Editing a minibinder against a DUF4404 family protein

Target, a DUF4404 family protein from Porticoccaceae: MTSEDLKTQIQELRQQLEYASKTDSHVKDMFGSLMEDIVVLATQGPEEVDAEGVKDQLEQRATDFENRHPRIASLMRQLMDLLAKMGI

Starting binder, 92 residues: SSEEEEEERLEEIKEILEDLVDEILDIFEEVLGIDPRLIRRVKRILYSLVDKIIEAKARIYHHHHHSEEAEEELEEYKQLFIILALGGPFIQ

The predicted pose of the binder on its target:
Amino acid sequence: MTSEDLKTQIQELRQQLEYASKTDSHVKDMFGSLMEDIVVLATQGPEEVDAEGVKDQLEQRATDFENRHPRIASLMRQLMDLLAKMGI
Amino acid sequence: SSEEEEEERLEEIKEILEDLVDEILDIFEEVLGIDPRLIRRVKRILYSLVDKIIEAKARIYHHHHHSEEAEEELEEYKQLFIILALGGPFIQ
């Protein structure tokens, strides 16, 4: 039931990312840069990662992306809300 | 026993989080064409973070006297997971 809700939201995310990638040539670079940042943070080890510093670094990317793709941002917030409802 | 029930619940949560990581990052690879080597490395990082989340939850269940420290660690790992897996740009 909640697992089915999660799968539904993930499929909506796929559809919105497909649309965004076709209409905005910068989407790949935005997510690629995010993932490279994750790899850099991993060189510090998960126990040593400064979550507040990571959050600050990524907030500027968040603002720019949300302005360009608000529906995707909303879907990600919905996924976060579903995880919270599941007690995660 | 209630310990066995919590262990089963934690394993279920772990599976859900790992499946979420797999599905989201597979979408990024398939739809956005992001380098599969980068995807694989990010998946491993997120799996490790899932392990930390589960370990913190287990400590909270089993360790009454020091649960405040484990709860703080859990919140930090959860925030980091959300930032990294769900894209920090989408969380306010």

The site was a largely helical surface. Nonpolar target residues, including Leu17, Phe31, Met35, Ile38, Met76 and Met80, met the binder's three helices and C-terminal loop, with charged residues such as target Arg14 nearby. All structures and binding changes here were computed, not measured. Each round edited the working design, the best so far, and its edits were dropped unless noted.

1. On the matter of p.Glu23Asp + p.Leu38Val + p.Ile83Thr, predicted binding was essentially unaffected. In helix 1, binder Asp23 stayed against target Ile10 and formed a salt bridge with target Lys7. The smaller Val38 in helix 2 kept target Met35 but lost Glu36, while Thr83 in helix 3 gave up target Lys55 and Leu58. The gain and losses may have cancelled.

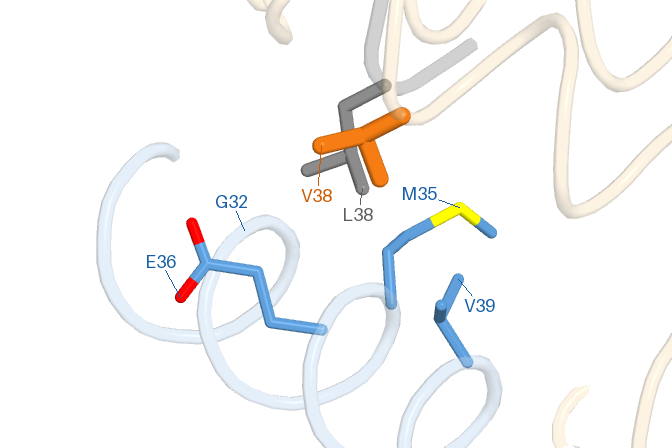
The p.Leu38Val edit near target Met35, Glu36 and Val39, with the old side chain gray, the new one orange and target residues blue. In every panel, a dashed line is a polar contact in that particular model; a bond that most other predictions lack is treated as absent in the text.

2. Variant p.Pro89Tyr + p.Gln92Arg showed no real change in predicted affinity. In the binder's terminal loop, Tyr89 kept proline's contact with target Phe65 and added Phe31, Ala62, Ala73 and Met76. However, binder Phe90 lost target Phe65, and Arg92 found no steady partner. Broader contact did not guarantee improvement.

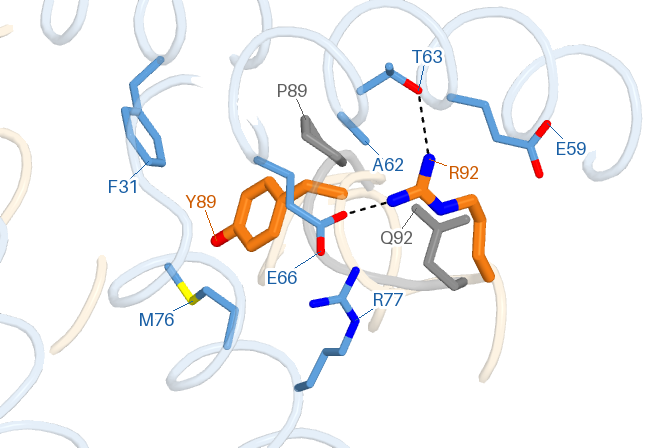
The p.Pro89Tyr and p.Gln92Arg edits near target Phe31, Ala62 and Met76.

3. Under p.Phe28Tyr + p.Val42Ala + p.Ile82Phe, predicted affinity went up, and this became the working design. Binder Tyr28 in helix 1 preserved the aromatic contact with target Leu17, Phe31 and Met35. Ala42 in helix 2 largely withdrew from target Met35 and Ile38, while Phe82 in helix 3 reached target Leu83 as well as Met80. The larger ring plausibly covered more nonpolar surface, but no edit was isolated.

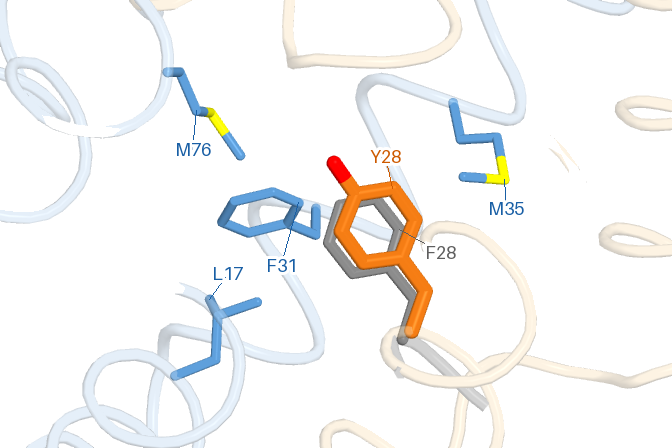
The p.Phe28Tyr edit beside target Leu17, Phe31 and Met35.

4. Carrying p.Leu86Phe + p.Pro89Val, the binder was predicted to be stronger than the working design, which it replaced. Binder Phe86 in helix 3 added target Met80 to Met76 and Leu79. Val89 moved from proline's contact with target Ala62 to Phe31, Phe65 and Met76. Both changes seemed to suit this hydrophobic patch, where flexible methionines can mould around a neighbour.

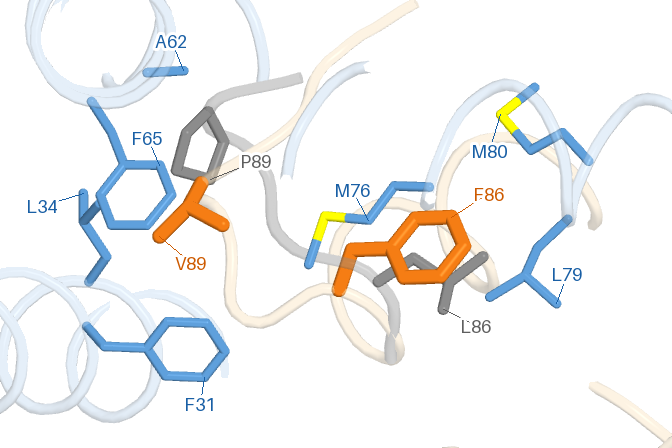
The p.Pro89Val and p.Leu86Phe edits among target Phe31, Phe65, Met76 and Met80.

5. Modelled next was p.Glu23Gln + p.Gly88Tyr, which appeared to impair binding. Neutral binder Gln23 lost the salt bridge that glutamate now made with target Lys7. In the loop, Tyr88 reached target Ala62, Phe65, Ala73 and Met76, where glycine had made little contact, but binder Val89 lost target Phe31. Either the missing charge or competition within the loop could have been responsible.

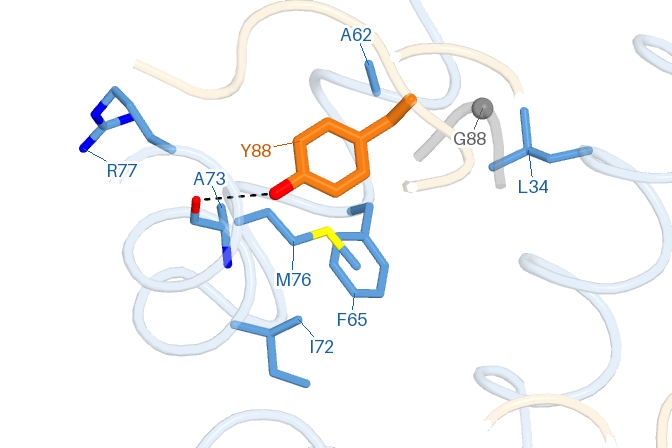
The p.Gly88Tyr edit near target Ala62, Phe65, Ala73 and Met76.

6. The prediction for p.Ile34Phe + p.Leu38Gln was strongly affinity-reducing. Binder Phe34, in the loop after helix 1, turned glancing contacts into closer ones along target Lys28, Phe31, Gly32 and Met35. Gln38, however, lost leucine's hold on target Met35, Glu36 and Val39. A polar amide may have suited that mostly nonpolar surface poorly, though the ring could also have crowded it.

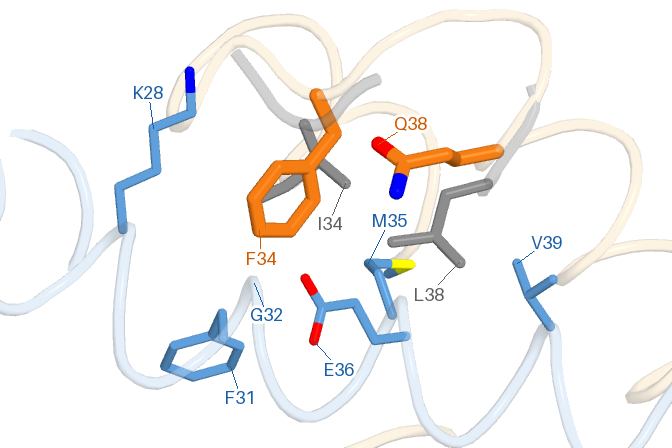
The p.Ile34Phe and p.Leu38Gln edits near target Lys28, Phe31, Met35 and Val39.

7. With p.Val31His + p.Leu32Tyr, predicted binding suffered severely. At the end of helix 1, binder His31 kept target Glu18 but lost Arg14 and Leu17. Tyr32 added target Ser21 and Lys28 and a hydrogen bond to the Leu17 backbone, yet binder Tyr28 lost that same leucine. The larger, more polar pair probably disturbed the fit around it.

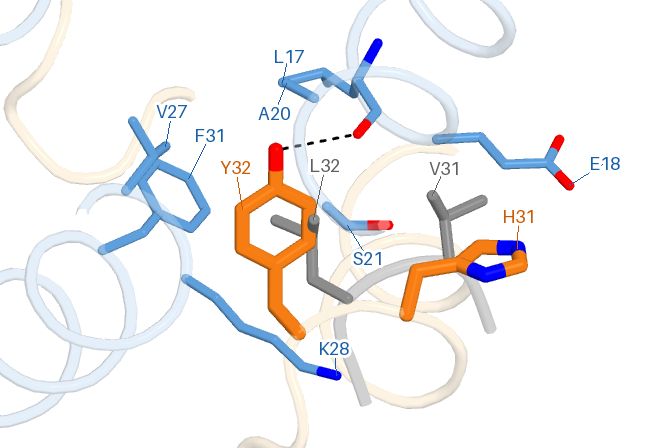
The p.Leu32Tyr and p.Val31His edits around target Leu17, Glu18, Ser21 and Phe31.

8. Variant p.Tyr28Gln + p.Ile83Ser gave a loss in predicted affinity, and the binder shifted on the target. Binder Gln28 retained target Phe31 but not Leu17 or Met35. Ser83 lost isoleucine's contacts with target Ile38, Val54 and Lys55. Both edits removed hydrophobic bulk; since threonine at 83 had been tolerated in round 1, the missing ring was perhaps the larger cost.

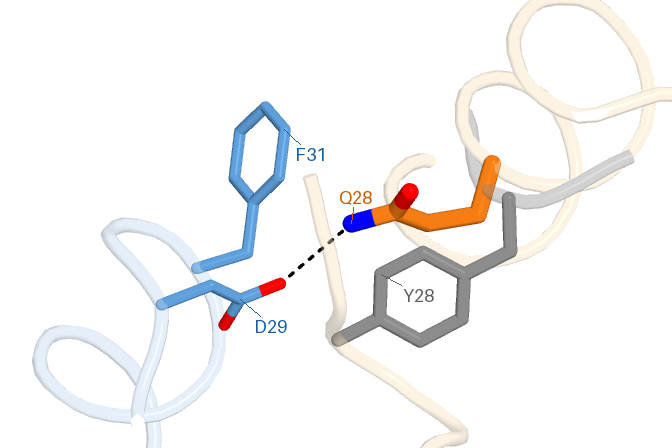
The p.Tyr28Gln edit near target Asp29 and Phe31, with the old binder laid onto the new pose.

9. Under p.Arg9Ala + p.Ile16Leu, both in helix 1, predicted affinity fell sharply, and the binder adopted a different pose. Binder Leu16 lay against target Gln78 and Leu79 instead of Met86 and Ile88. Ala9 met target Met86, whereas arginine had only grazed Gly87. These contacts described the new placement without explaining it.

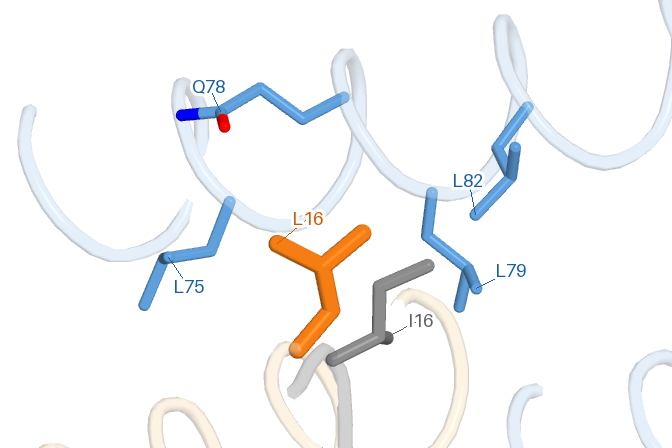
The p.Ile16Leu edit near target Gln78 and Leu79, with the old binder laid onto the new pose.

10. Carrying p.Glu76Gln + p.Gln79Glu + p.Phe90Tyr, the binder was predicted to be about as strong as the working design. In helix 3, binder Gln76 removed a like-charge pairing with target Asp50 and kept its hydrogen bond to the Ala51 backbone. Glu79 remained peripheral. In the loop, Tyr90 kept target Met80 but lost Met76 and Arg77, possibly offsetting any relief of repulsion.

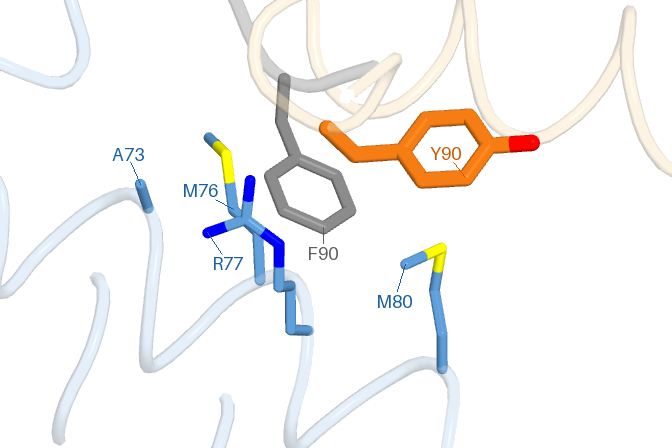
The p.Phe90Tyr edit near target Met76, Arg77 and Met80.

11. The model of p.Glu23Gln + p.Lys52Met suggested greatly impaired binding, in a different pose. Salt bridges from binder Glu23 to target Lys7 and from binder Lys52, in helix 2, to target Glu47 both disappeared. Gln23 ended up loosely near target Arg71 and Ser74, and Met52 against target Leu6. The charge pairs may have helped orient the binder.

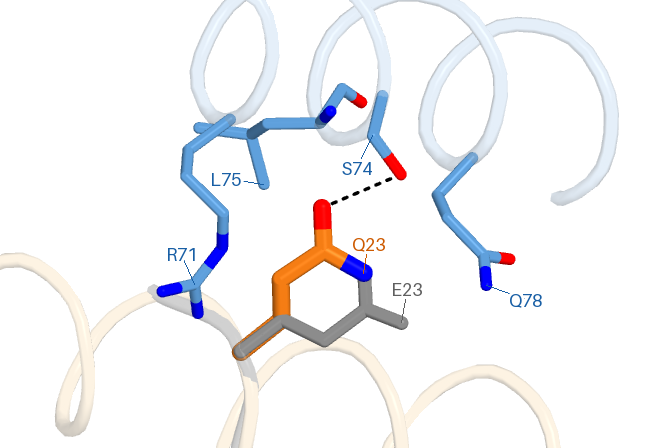
The p.Glu23Gln edit near target Arg71, Ser74, Leu75 and Gln78, with the old binder laid onto the new pose.

12. The combination p.Tyr28Val + p.Gly87Phe was predicted to be strongly affinity-reducing. Binder Val28, like glutamine before it, kept target Phe31 but lost Leu17 and Met35, suggesting that hydrophobicity without reach was insufficient. In the loop, Phe87 pressed against target Phe31, Leu34, Phe65 and Met76, where glycine had made only slight contact. That bulk either failed to compensate or added strain.

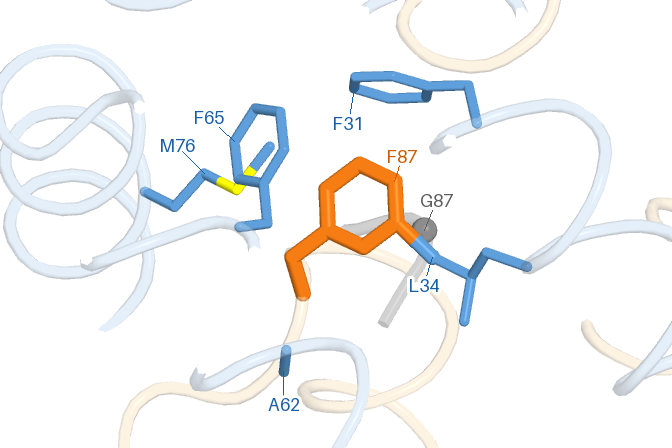
The p.Gly87Phe edit among target Phe31, Leu34, Phe65 and Met76, with the old binder laid onto the new pose.

13. On the matter of p.Ala42Tyr + p.Gly87Ile, predicted binding hardly changed. Both edits enlarged residues with little previous contact: binder Tyr42 covered target Met35, Ile38 and Val39, and Ile87 met target Phe31, Leu34 and Met35. Binder Tyr28 meanwhile lost target Met35, so the new bulk may merely have redistributed the packing.

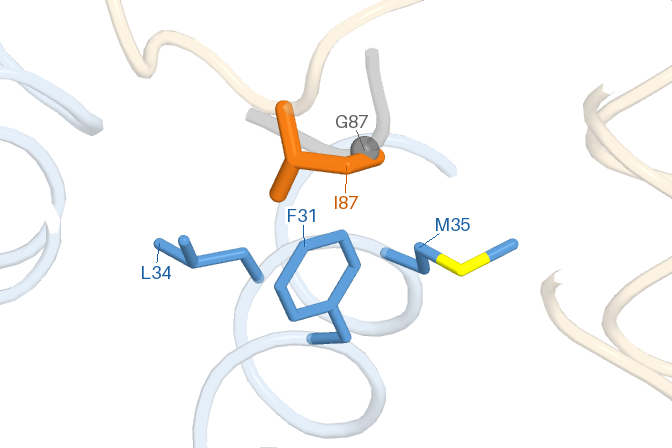
The p.Gly87Ile edit beside target Phe31, Leu34 and Met35.

14. Variant p.Ile39Val + p.Lys78Leu + p.Val89Pro showed lower predicted affinity. Binder Val39 in helix 2 lost a faint contact with target Met35. Leu78 in helix 3 rested against target Ile88 but could not reproduce lysine's hydrogen bond to its backbone. Pro89 left target Phe31, Phe65 and Met76 for Leu58 and Ala62. The lost bond and aromatic contacts were both plausible costs.

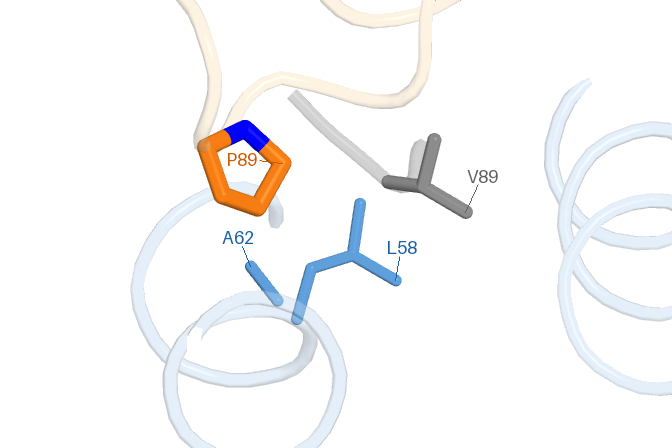
The p.Val89Pro edit near target Leu58 and Ala62, with the old binder laid onto the new pose.

15. Under p.Leu38Ile + p.Phe86Ile, predicted affinity went down. Binder Ile38 kept target Glu36 and Val39 but lost Met35, while Ile86 kept target Leu79 and Met80 but lost Met76. Both positions remained hydrophobic, so shape probably mattered. Valine at 38, tolerated in round 1, had retained target Met35.

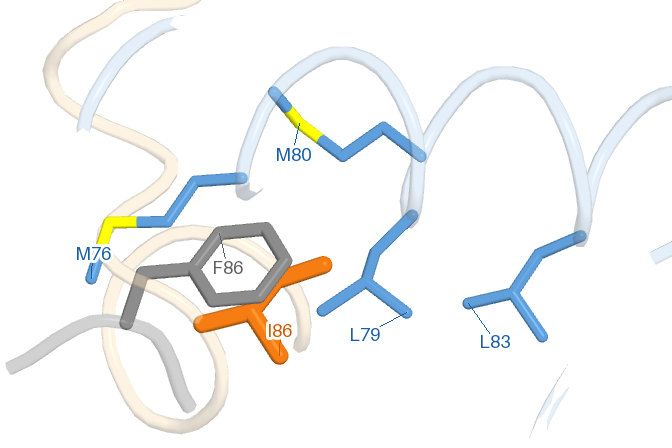
The p.Phe86Ile edit near target Met76, Leu79 and Met80.

16. Carrying p.Arg41Met + p.Phe90Ala, the binder was predicted to be stronger, and it became the working design. Binder Met41 in helix 2 stayed against target Val39 but gave up arginine's hydrogen bond to Thr43. Ala90 lay against target Ala73 and Arg77, releasing Met76 and Met80. The contacts did not readily explain the gain, although a smaller residue may have let the loop settle.

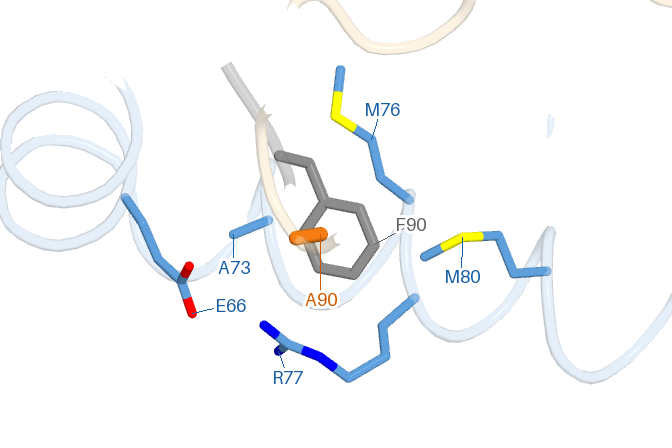
The p.Phe90Ala edit near target Ala73, Met76, Arg77 and Met80.

17. Modelled here was p.Gln79Ser + p.Val89Pro, which appeared to weaken binding. Binder Ser79 exchanged glutamine's contact with target Ala51 for a hydrogen bond to Lys55. Pro89 kept target Ala73 and Met76 and gained Ala62, but lost Phe31 and Phe65. The parallel with round 14 suggested that valine fitted these rings better, though neither round isolated it.

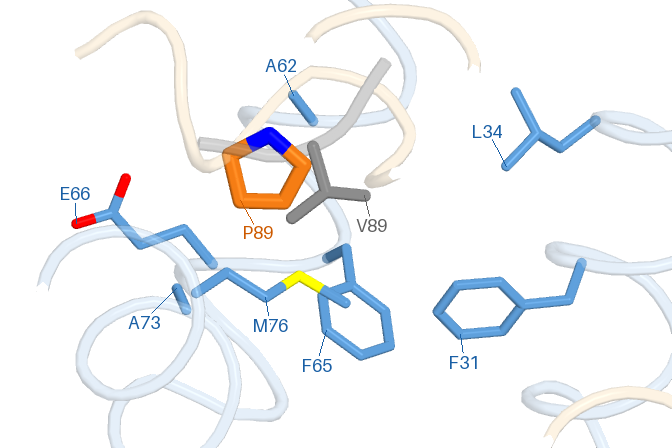
The p.Val89Pro edit near target Phe31, Ala62, Phe65 and Met76.

The best design came from round 16 and carried p.Phe28Tyr + p.Arg41Met + p.Val42Ala + p.Ile82Phe + p.Leu86Phe + p.Pro89Val + p.Phe90Ala. It was predicted to bind far better than the start, with a confidently modelled interface.

Final binder: SSEEEEEERLEEIKEILEDLVDEILDIYEEVLGIDPRLIRMAKRILYSLVDKIIEAKARIYHHHHHSEEAEEELEEYKQLFFILAFGGVAIQ

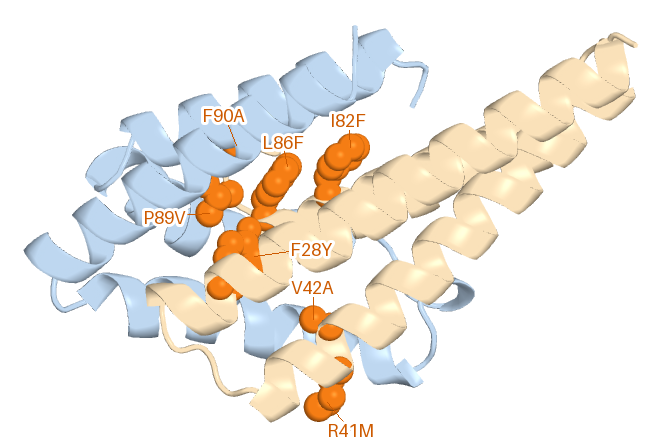
The final complex, with the target pale blue, the binder pale orange and side chains that differ from the start as orange spheres.

Although edits were never tested singly, the predictions favoured a hydrophobic interface fitted by shape. They favoured an aromatic ring at binder position 28, spanning target Leu17, Phe31 and Met35, supported by aliphatic residues at 31, 32 and 38. Phenylalanines at binder 82 and 86 suited the surface around target Met80, and valine at 89 suited target Phe31 and Phe65, with alanine beside it at 90. Binder Ile16 against target Met86 and Ile88 also appeared worth keeping. Among polar contacts, the predictions favoured an acid at binder 23 for target Lys7 and lysines at 52 and 78. They disfavoured neutralising those charges, removing the ring at 28, placing polar residues at 31 or 38, and restoring proline at 89. Extra bulk at binder 87 or 88 added contacts but never accompanied a predicted gain.